# Designing a minibinder against L-dopachrome isomerase

The target is L-dopachrome isomerase from a Pseudomonadota bacterium.

Target sequence: MPFLTVYTNATKINQKNFVEEISDLVAGELHKPVSYVVVNLQVSQAMAFGGETANRGALLEMKSIGFGDKNALAEALTKYVTDVTDVERSFVNIQFVDMKAADVALGGRTFG

Starting binder: SLEGEYKLLLAAIERVAFYYYYRYEYYAELARQTGSPEAAREAAALYATYIAYARLSNEHAKGHRQHKDNPGLFRRVIEETRRKFAAL

Co-folded model of the target and the binder:
Amino acid sequence: MPFLTVYTNATKINQKNFVEEISDLVAGELHKPVSYVVVNLQVSQAMAFGGETANRGALLEMKSIGFGDKNALAEALTKYVTDVTDVERSFVNIQFVDMKAADVALGGRTFG
Amino acid sequence: SLEGEYKLLLAAIERVAFYYYYRYEYYAELARQTGSPEAAREAAALYATYIAYARLSNEHAKGHRQHKDNPGLFRRVIEETRRKFAAL
């Protein structure tokens, strides 16, 4: 059950394509059915990177019940963001959060 | 309907994927607890099979997203997925 939230001040994002394409990327990288991937894209965010507000950037919260290779996932997410936005690689920030199945629910039931 | 057929096929593939995933978890844990090379080999084979079904489910969902507004192409997405599912 992956949950991805993307906060960004990048502009001119095709939001529908973004959330659909990054969902496929997460499902492929984690080897999980895309049916269980949730993506939330938060645009027009007030953001500072290193205390500066002039840079375009992103903060990704990547949560999952288990991960594979976090470095491979970090590279794939970073490449996608930089390919489809004006964000430079050095301004793509990712937090990985391992979740317990008992702490994740869908349809009124936990996975644990 | 095509949408109903799509959903039923997706659910069927996912059920098989999760069957292999849960079996993988059992043998992976057994291998960790016992050091059994047989359990480790079984876990690896089950995981590879799980991945094949998970990838098929994702191809099916992507084909639906891309072609659901074209009934001829949508039908072909379903037919191709059924063929691949039966071959696994």
């Amino acid at each position: 059950m992956p949950f991805l939230t993307v906060y960004t001040n990048a502009t001119k994002i095709n939001q529908k394509n973004f959330v659909e394409e990054i969902s496929d990327l997460v499902a492929g990288e984690l080897h999980k059915p895309v049916s269980y991937v949730v993506v939330n894209l938060q645009v027009s965010q007030a953001m500072a990177f290193g205390g500066e507000t002039a840079n375009r950037g992103a903060l990704l919260e990547m949560k999952s019940i288990g991960f594979g290779d976090k470095n491979a996932l970090a590279e794939a997410l970073t490449k996608y963001v930089t390919d489809v936005t004006d964000v430079e690689r050095s301004f793509v920030n990712i937090q990985f959060v391992d979740m317990k199945a008992a702490d994740v629910a869908l349809g009124g039931r936990t996975f644990g | 309907s095509l949408e109903g057929e799509y959903k039923l096929l997706l659910a069927a593939i996912e059920r098989v994927a999760f069957y292999y995933y849960y079996r993988y978890e059992y043998y992976a844990e057994l291998a960790r607890q016992t050091g059994s090379p047989e359990a480790a080999r079984e876990a690896a084979a089950l995981y590879a099979t799980y991945i094949a079904y998970a990838r098929l489910s994702n191809e099916h969902a992507k084909g639906h997203r891309q072609h659901k507004d074209n009934p001829g192409l949508f039908r072909r997405v379903i037919e191709e997925t059924r063929r691949k599912f039966a071959a696994l």

All structures and binding outcomes here are computed predictions, and none has been measured in an experiment.

## The faces of binder helices 1 and 2

Does E14→F + Y47→N compromise predicted binding relative to the template, our best design so far? On binder helix 1, E14 lies against target P33 and hydrogen-bonds to target S35, while Y47 on helix 2 grazes target H31. Yes, severely, so the starting design remains the template. The mutant has no reliable placement on the target. Phenylalanine cannot supply the hydrogen bond to serine, a plausible cause, although losing the tyrosine ring may also matter.

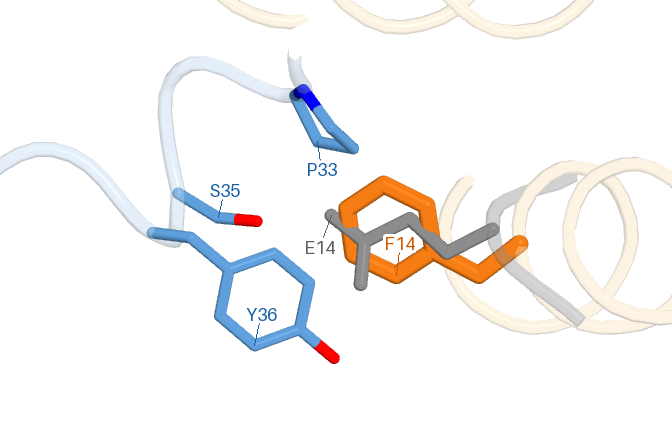
E14→F near target P33, S35 and Y36, with the old side chain in gray, the new one in orange and target residues in blue. Dashes in these pictures mark polar contacts in a single prediction; a bond that most other predictions lack is treated as absent in the text.

Would Y50→M + R65→L be worth keeping? Both sit on binder helix 2, where Y50 rests on target H31 and hydrogen-bonds to its backbone, and R65 lies along target E20, forming salt bridges with E20 and D24. No, predicted binding declines steeply, and no convincing complex emerges. These greasy substitutes offer neither a hydroxyl nor a positive charge, so either loss could be responsible.

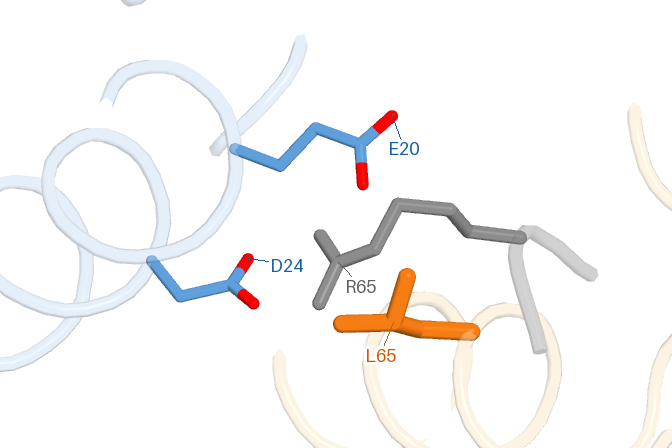
R65→L near target E20 and D24.

Is it true that F18→V + I51→R would leave binding unaffected? Binder F18, on helix 1, leans on target Y36, and I51, on helix 2, on target H31. No, predicted binding drops sharply, with the docking left uncertain. Valine may be too short to reach the tyrosine, and arginine puts a charge where a nonpolar side chain meets a ring. The pair cannot tell us which matters more.

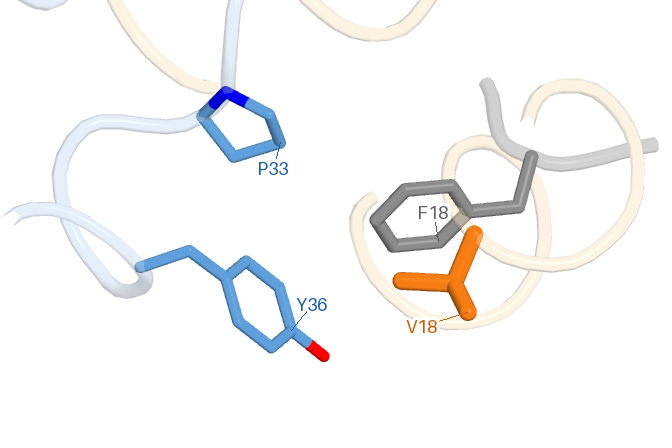
F18→V near target P33 and Y36.

Does V16→E + Y50→F compromise binding? V16, on binder helix 1, has no lasting contact with the target, whereas Y50 bonds to the backbone of target H31. Yes, the prediction is far worse and gives no dependable binding position. Phenylalanine is tyrosine without the hydroxyl, so the missing hydrogen bond is a natural suspect. But a new charge at position 16 could also unsettle the binder's own fold.

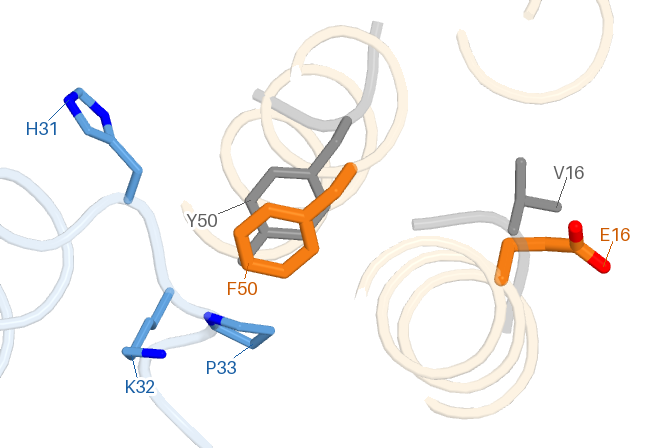
Y50→F + V16→E, with target H31, K32 and P33.

## The rim along helix 2

If we adopt A61→F, is it worth keeping? Binder A61 only brushes target V34. Not especially: predicted binding hardly changes, and the template stays. The new ring settles against target V34 and S35, and binder K62 now meets target D24. There is evidently room for a large side chain, but the added contacts bring no clear gain here.

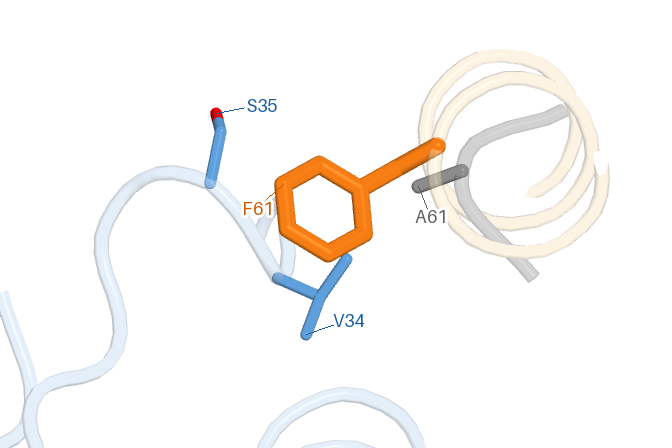
A61→F near target V34 and S35.

Would R55→H leave binding as it is? Binder R55 makes only glancing contact with target H31. Yes, the prediction is essentially unchanged, and the replacement is not kept. Histidine holds no regular contact with the target, which suggests that the arginine contributes little.

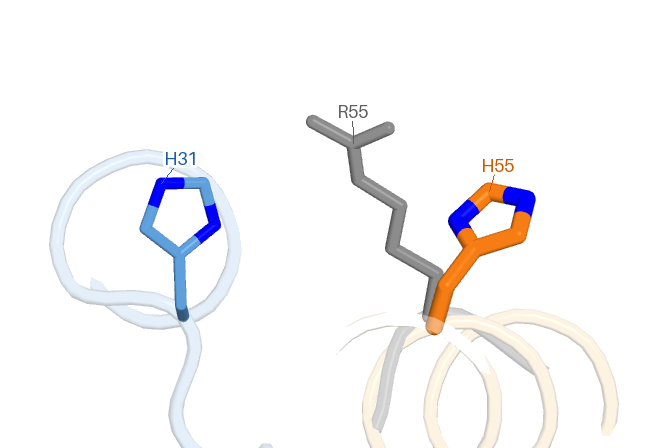
R55→H near target H31.

## Around target residues 31 to 36

Does E14→V + F18→L compromise binding? Binder E14 touches target P33 and bonds to S35, and one helical turn along, F18 meets target Y36. Yes, predicted binding is weaker, and the mutant cannot be placed with confidence. Leucine keeps the hydrophobic character of position 18 but loses the flat ring, while valine cannot hydrogen-bond through its side chain. Either might loosen the hold of helix 1.

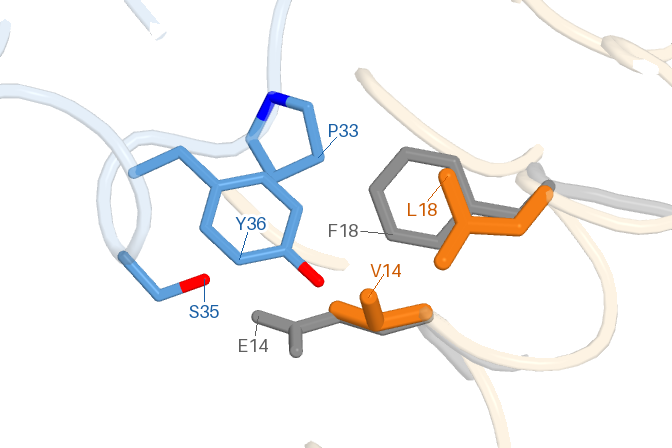
E14→V + F18→L near target P33, S35 and Y36.

Would E14→K + N58→H be worth adopting? E14 is the binder's link to target S35. N58, on helix 2, hydrogen-bonds to the backbone of target K32 and V34 and nestles against P33 and V34. No, predicted binding falls a long way, and no trustworthy arrangement is found. An asparagine amide can donate and accept hydrogen bonds at once, in a geometry that the bulkier histidine may not reproduce. The charge reversal at position 14 is an equally open explanation.

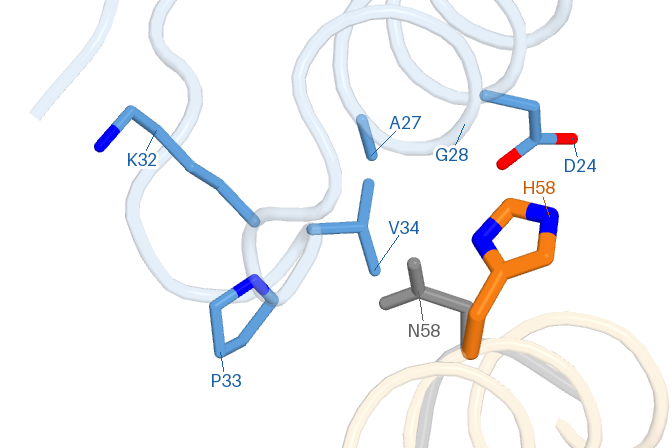
N58→H, with the mutant laid onto the earlier design's pose, near target D24, A27, K32, P33 and V34.

Is it true that Y50→T + A61→F would leave binding untouched? Binder Y50 reaches the backbone of target H31, and A61 skims target V34. No, predicted binding drops heavily, and the binder's position becomes uncertain. Since A61→F alone is tolerated on this same template, suspicion falls on Y50→T. Threonine has a hydroxyl, but probably on too short a side chain to span the gap.

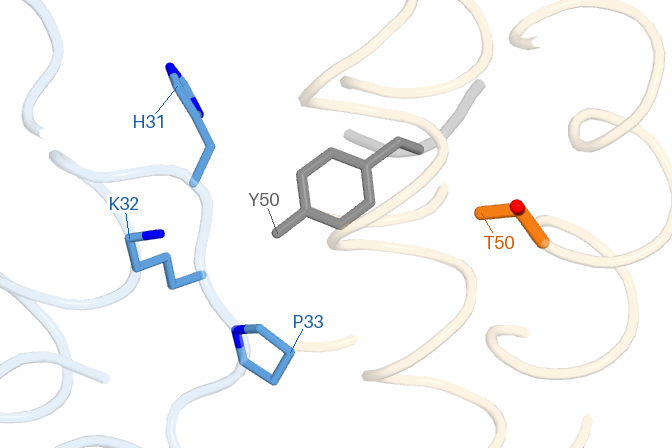
Y50→T, with the mutant laid onto the earlier design's pose, near target H31, K32 and P33.

Does A54→V compromise binding? A54 sits on binder helix 2 between Y50 and N58, just grazing target H31. No, it is a large predicted improvement, and this mutant becomes the template. Valine presses against target K32 and P33. Its extra methyl groups probably fill a space that alanine leaves open, adding nonpolar contact between the residues that hydrogen-bond to the target's loop. As the only replacement, it earns the credit.

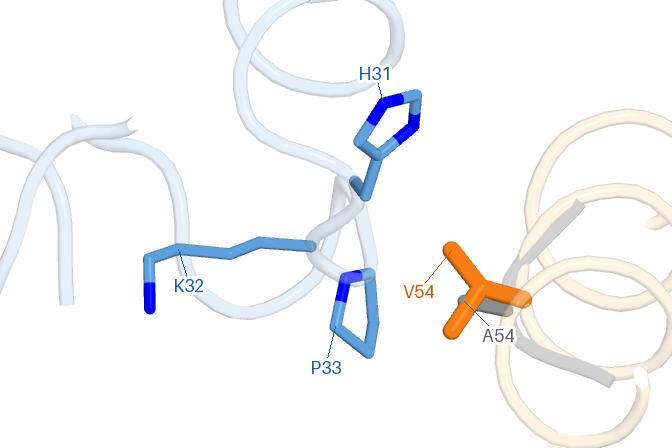
A54→V near target H31, K32 and P33.

With V54 in place, would A61→F + F74→L be worth keeping? Binder A61 lightly touches target V34, and F74, on helix 3, makes no sustained target contact. Yes, predicted binding improves, and both replacements enter the template. F61 again covers target V34 and S35, binder K62 meets target D24, and L74 stays out of contact. Why a gain now, when A61→F alone gave none? The ring may help only once V54 seats the helix, or L74 may adjust the binder's internal packing. This mutant cannot separate those possibilities.

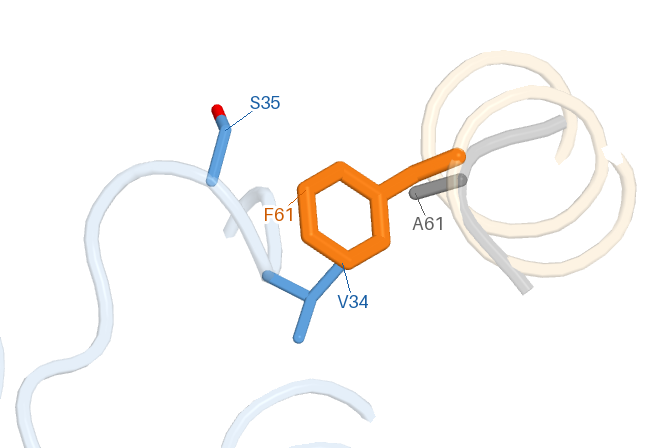
A61→F near target V34 and S35.

## The periphery of the interface

Would L8→R + N70→D leave binding unaffected? Neither L8, on binder helix 1, nor N70, in a binder loop, engages the target consistently. Yes, predicted binding is about the same, so the template stands. The new side chains also stay clear, presumably leaving their charges too distant to matter.

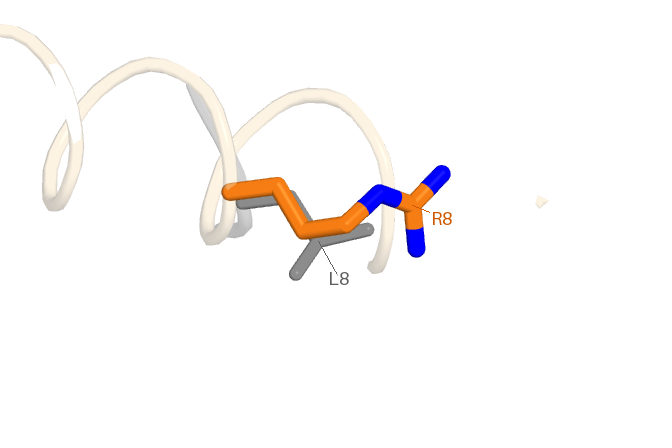
L8→R, with no target residue close enough to draw.

Does T49→I compromise binding? T49 neighbors Y50 on binder helix 2 but has no regular target partner. No, the mutant matches the template in the prediction and is set aside. Isoleucine finds no partner either. Adjacent residues in a helix point about 100 degrees apart, so the added hydrophobic surface probably faces the wrong way to help.

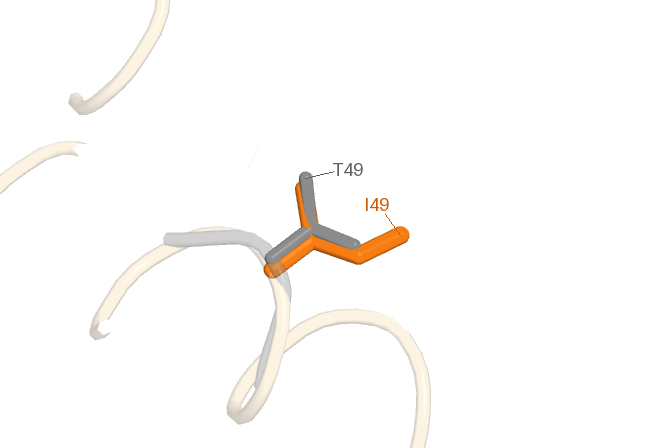
T49→I, with no target residue close enough to draw.

Is there anything to gain by adopting K7→R + Y22→N? Both positions lie on binder helix 1 without persistent target contacts. Not really: predicted binding barely moves, and neither replacement is carried forward. The new residues also remain off the interface, which likely explains why even removing an aromatic ring passes unnoticed.

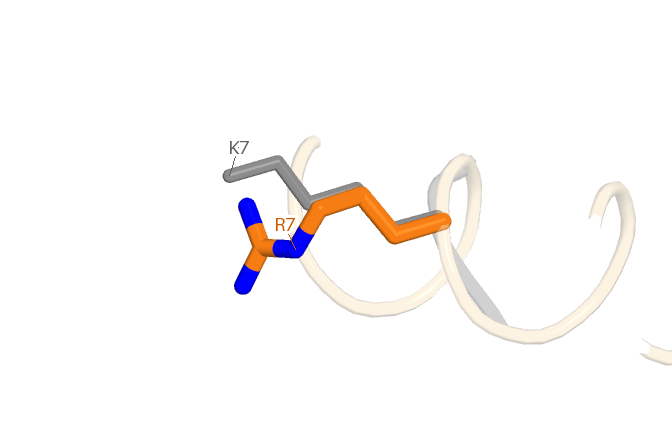
K7→R, with no target residue close enough to draw.

Is it true that S57→Y would leave binding unchanged? S57, on binder helix 2, just reaches target P33. Yes, the prediction is much the same, and the template keeps serine. Yet the contacts shift considerably. Y57 lies against target P33 and S35 and hydrogen-bonds to S35. Binder E14 gives up its own bond to S35 and instead bonds to and rests on target Y36, while binder V54 gains contact with target H31. The tyrosine seems to take over an existing role, which may be why the extra contacts yield no net benefit.

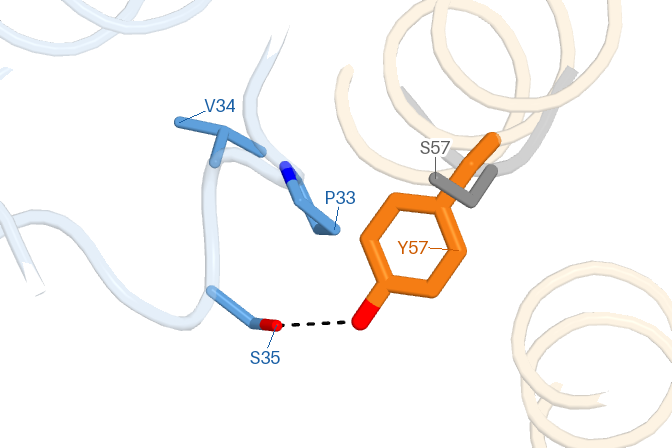
S57→Y near target P33, V34 and S35.

## The hydrogen bonds and salt bridges

Does E14→R + R65→A compromise binding? In the template, binder E14 bonds to target S35, and R65 pairs with the acidic target residues E20 and D24. Yes, predicted binding suffers greatly, and no credible docking remains. Arginine cannot accept a hydrogen bond as glutamate does, and alanine cannot form salt bridges, so both changes may contribute.

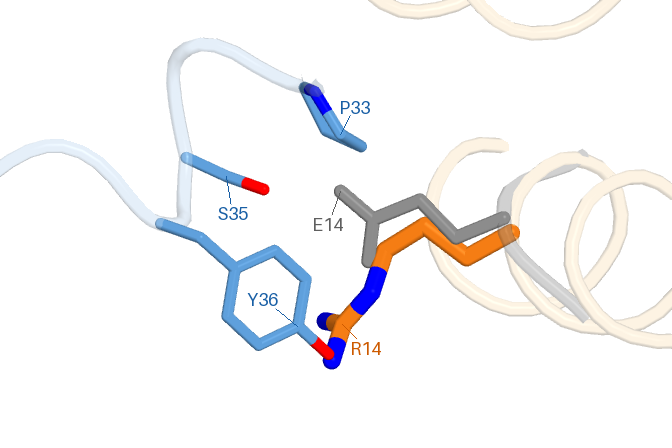
E14→R, with the mutant laid onto the earlier design's pose, near target P33, S35 and Y36.

Would Y50→E + N58→L be worth keeping? Both original residues bond to the target's backbone, binder Y50 at H31 and binder N58 at K32 and V34. No, predicted binding declines drastically, and the mutant has no well-defined place on the target. Leucine is close to asparagine in size but lacks its polar groups, and glutamate is shorter than tyrosine and charged. Both backbone attachments are probably lost, though their shares in the damage are unknown.

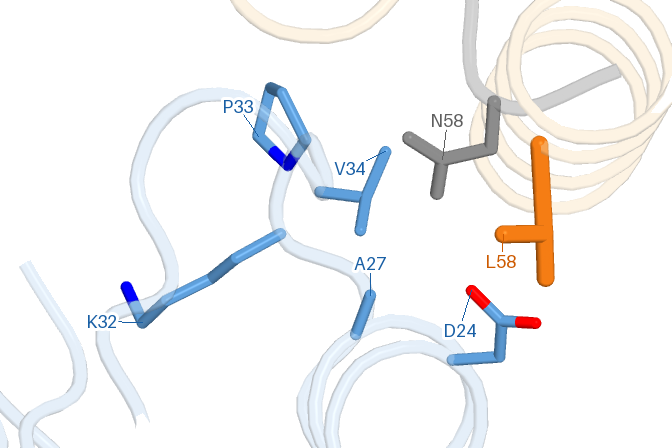
N58→L near target D24, A27, K32, P33 and V34.

Would R65→T leave binding unaffected? Binder R65 runs alongside target E20 and forms salt bridges with E20 and D24. No, predicted binding drops steeply, and the template is retained. Threonine keeps no stable contact with the target. This replacement stands alone, so the loss belongs to position 65. The site apparently needs a long, positively charged side chain, which also fits the poor predictions for the mutants carrying leucine or alanine there.

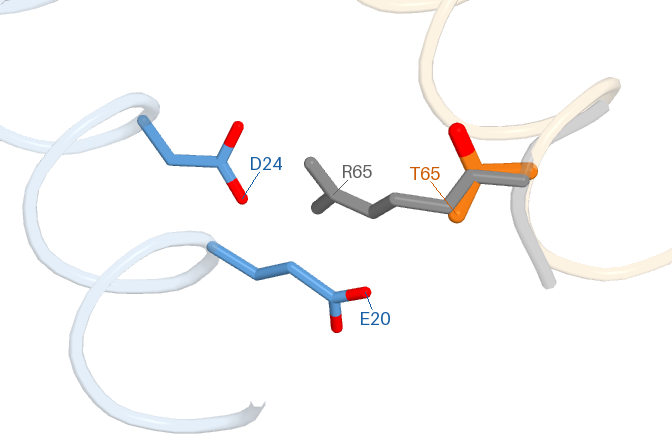
R65→T near target E20 and D24.

## What the target wants from a binder

The best design overall carries A54→V + A61→F + F74→L. It has a confidently modelled interface and is predicted to bind far better than the starting binder.

Final binder: SLEGEYKLLLAAIERVAFYYYYRYEYYAELARQTGSPEAAREAAALYATYIAYVRLSNEHFKGHRQHKDNPGLLRRVIEETRRKFAAL

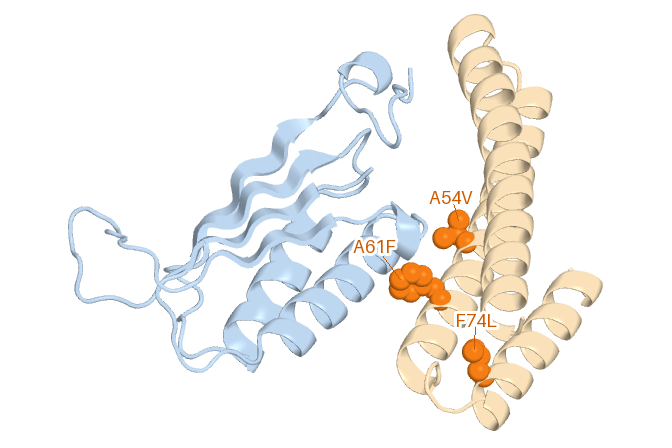
The whole final complex, with the target in pale blue, the binder in pale orange and side chains that differ from the start as orange spheres.

The predictions favor a helix laid along the target's H31–P33 loop and the helical residues on either side. The clearest evidence supports a compact hydrophobic valine at binder position 54, against target K32 and P33, and an arginine at 65, facing target E20 and D24.

They also favor keeping binder Y50 and N58 for hydrogen bonds to the target's backbone, E14 for target S35, F18 for nonpolar contact with target P33 and Y36, and I51 against target H31. Every mutant altering these positions fares worse, but each carries a second replacement, so their individual importance is inferred. Binder F61, covering target V34 and S35 and accompanied by K62 against target D24, is favored in combination with V54 and L74.

The changes to avoid are those that remove the charge at binder position 65, disturb the hydrogen-bonding side chains or shrink the ring at 18. Little predicted gain comes from positions that do not reach the target, or from a new contact that merely displaces an old one.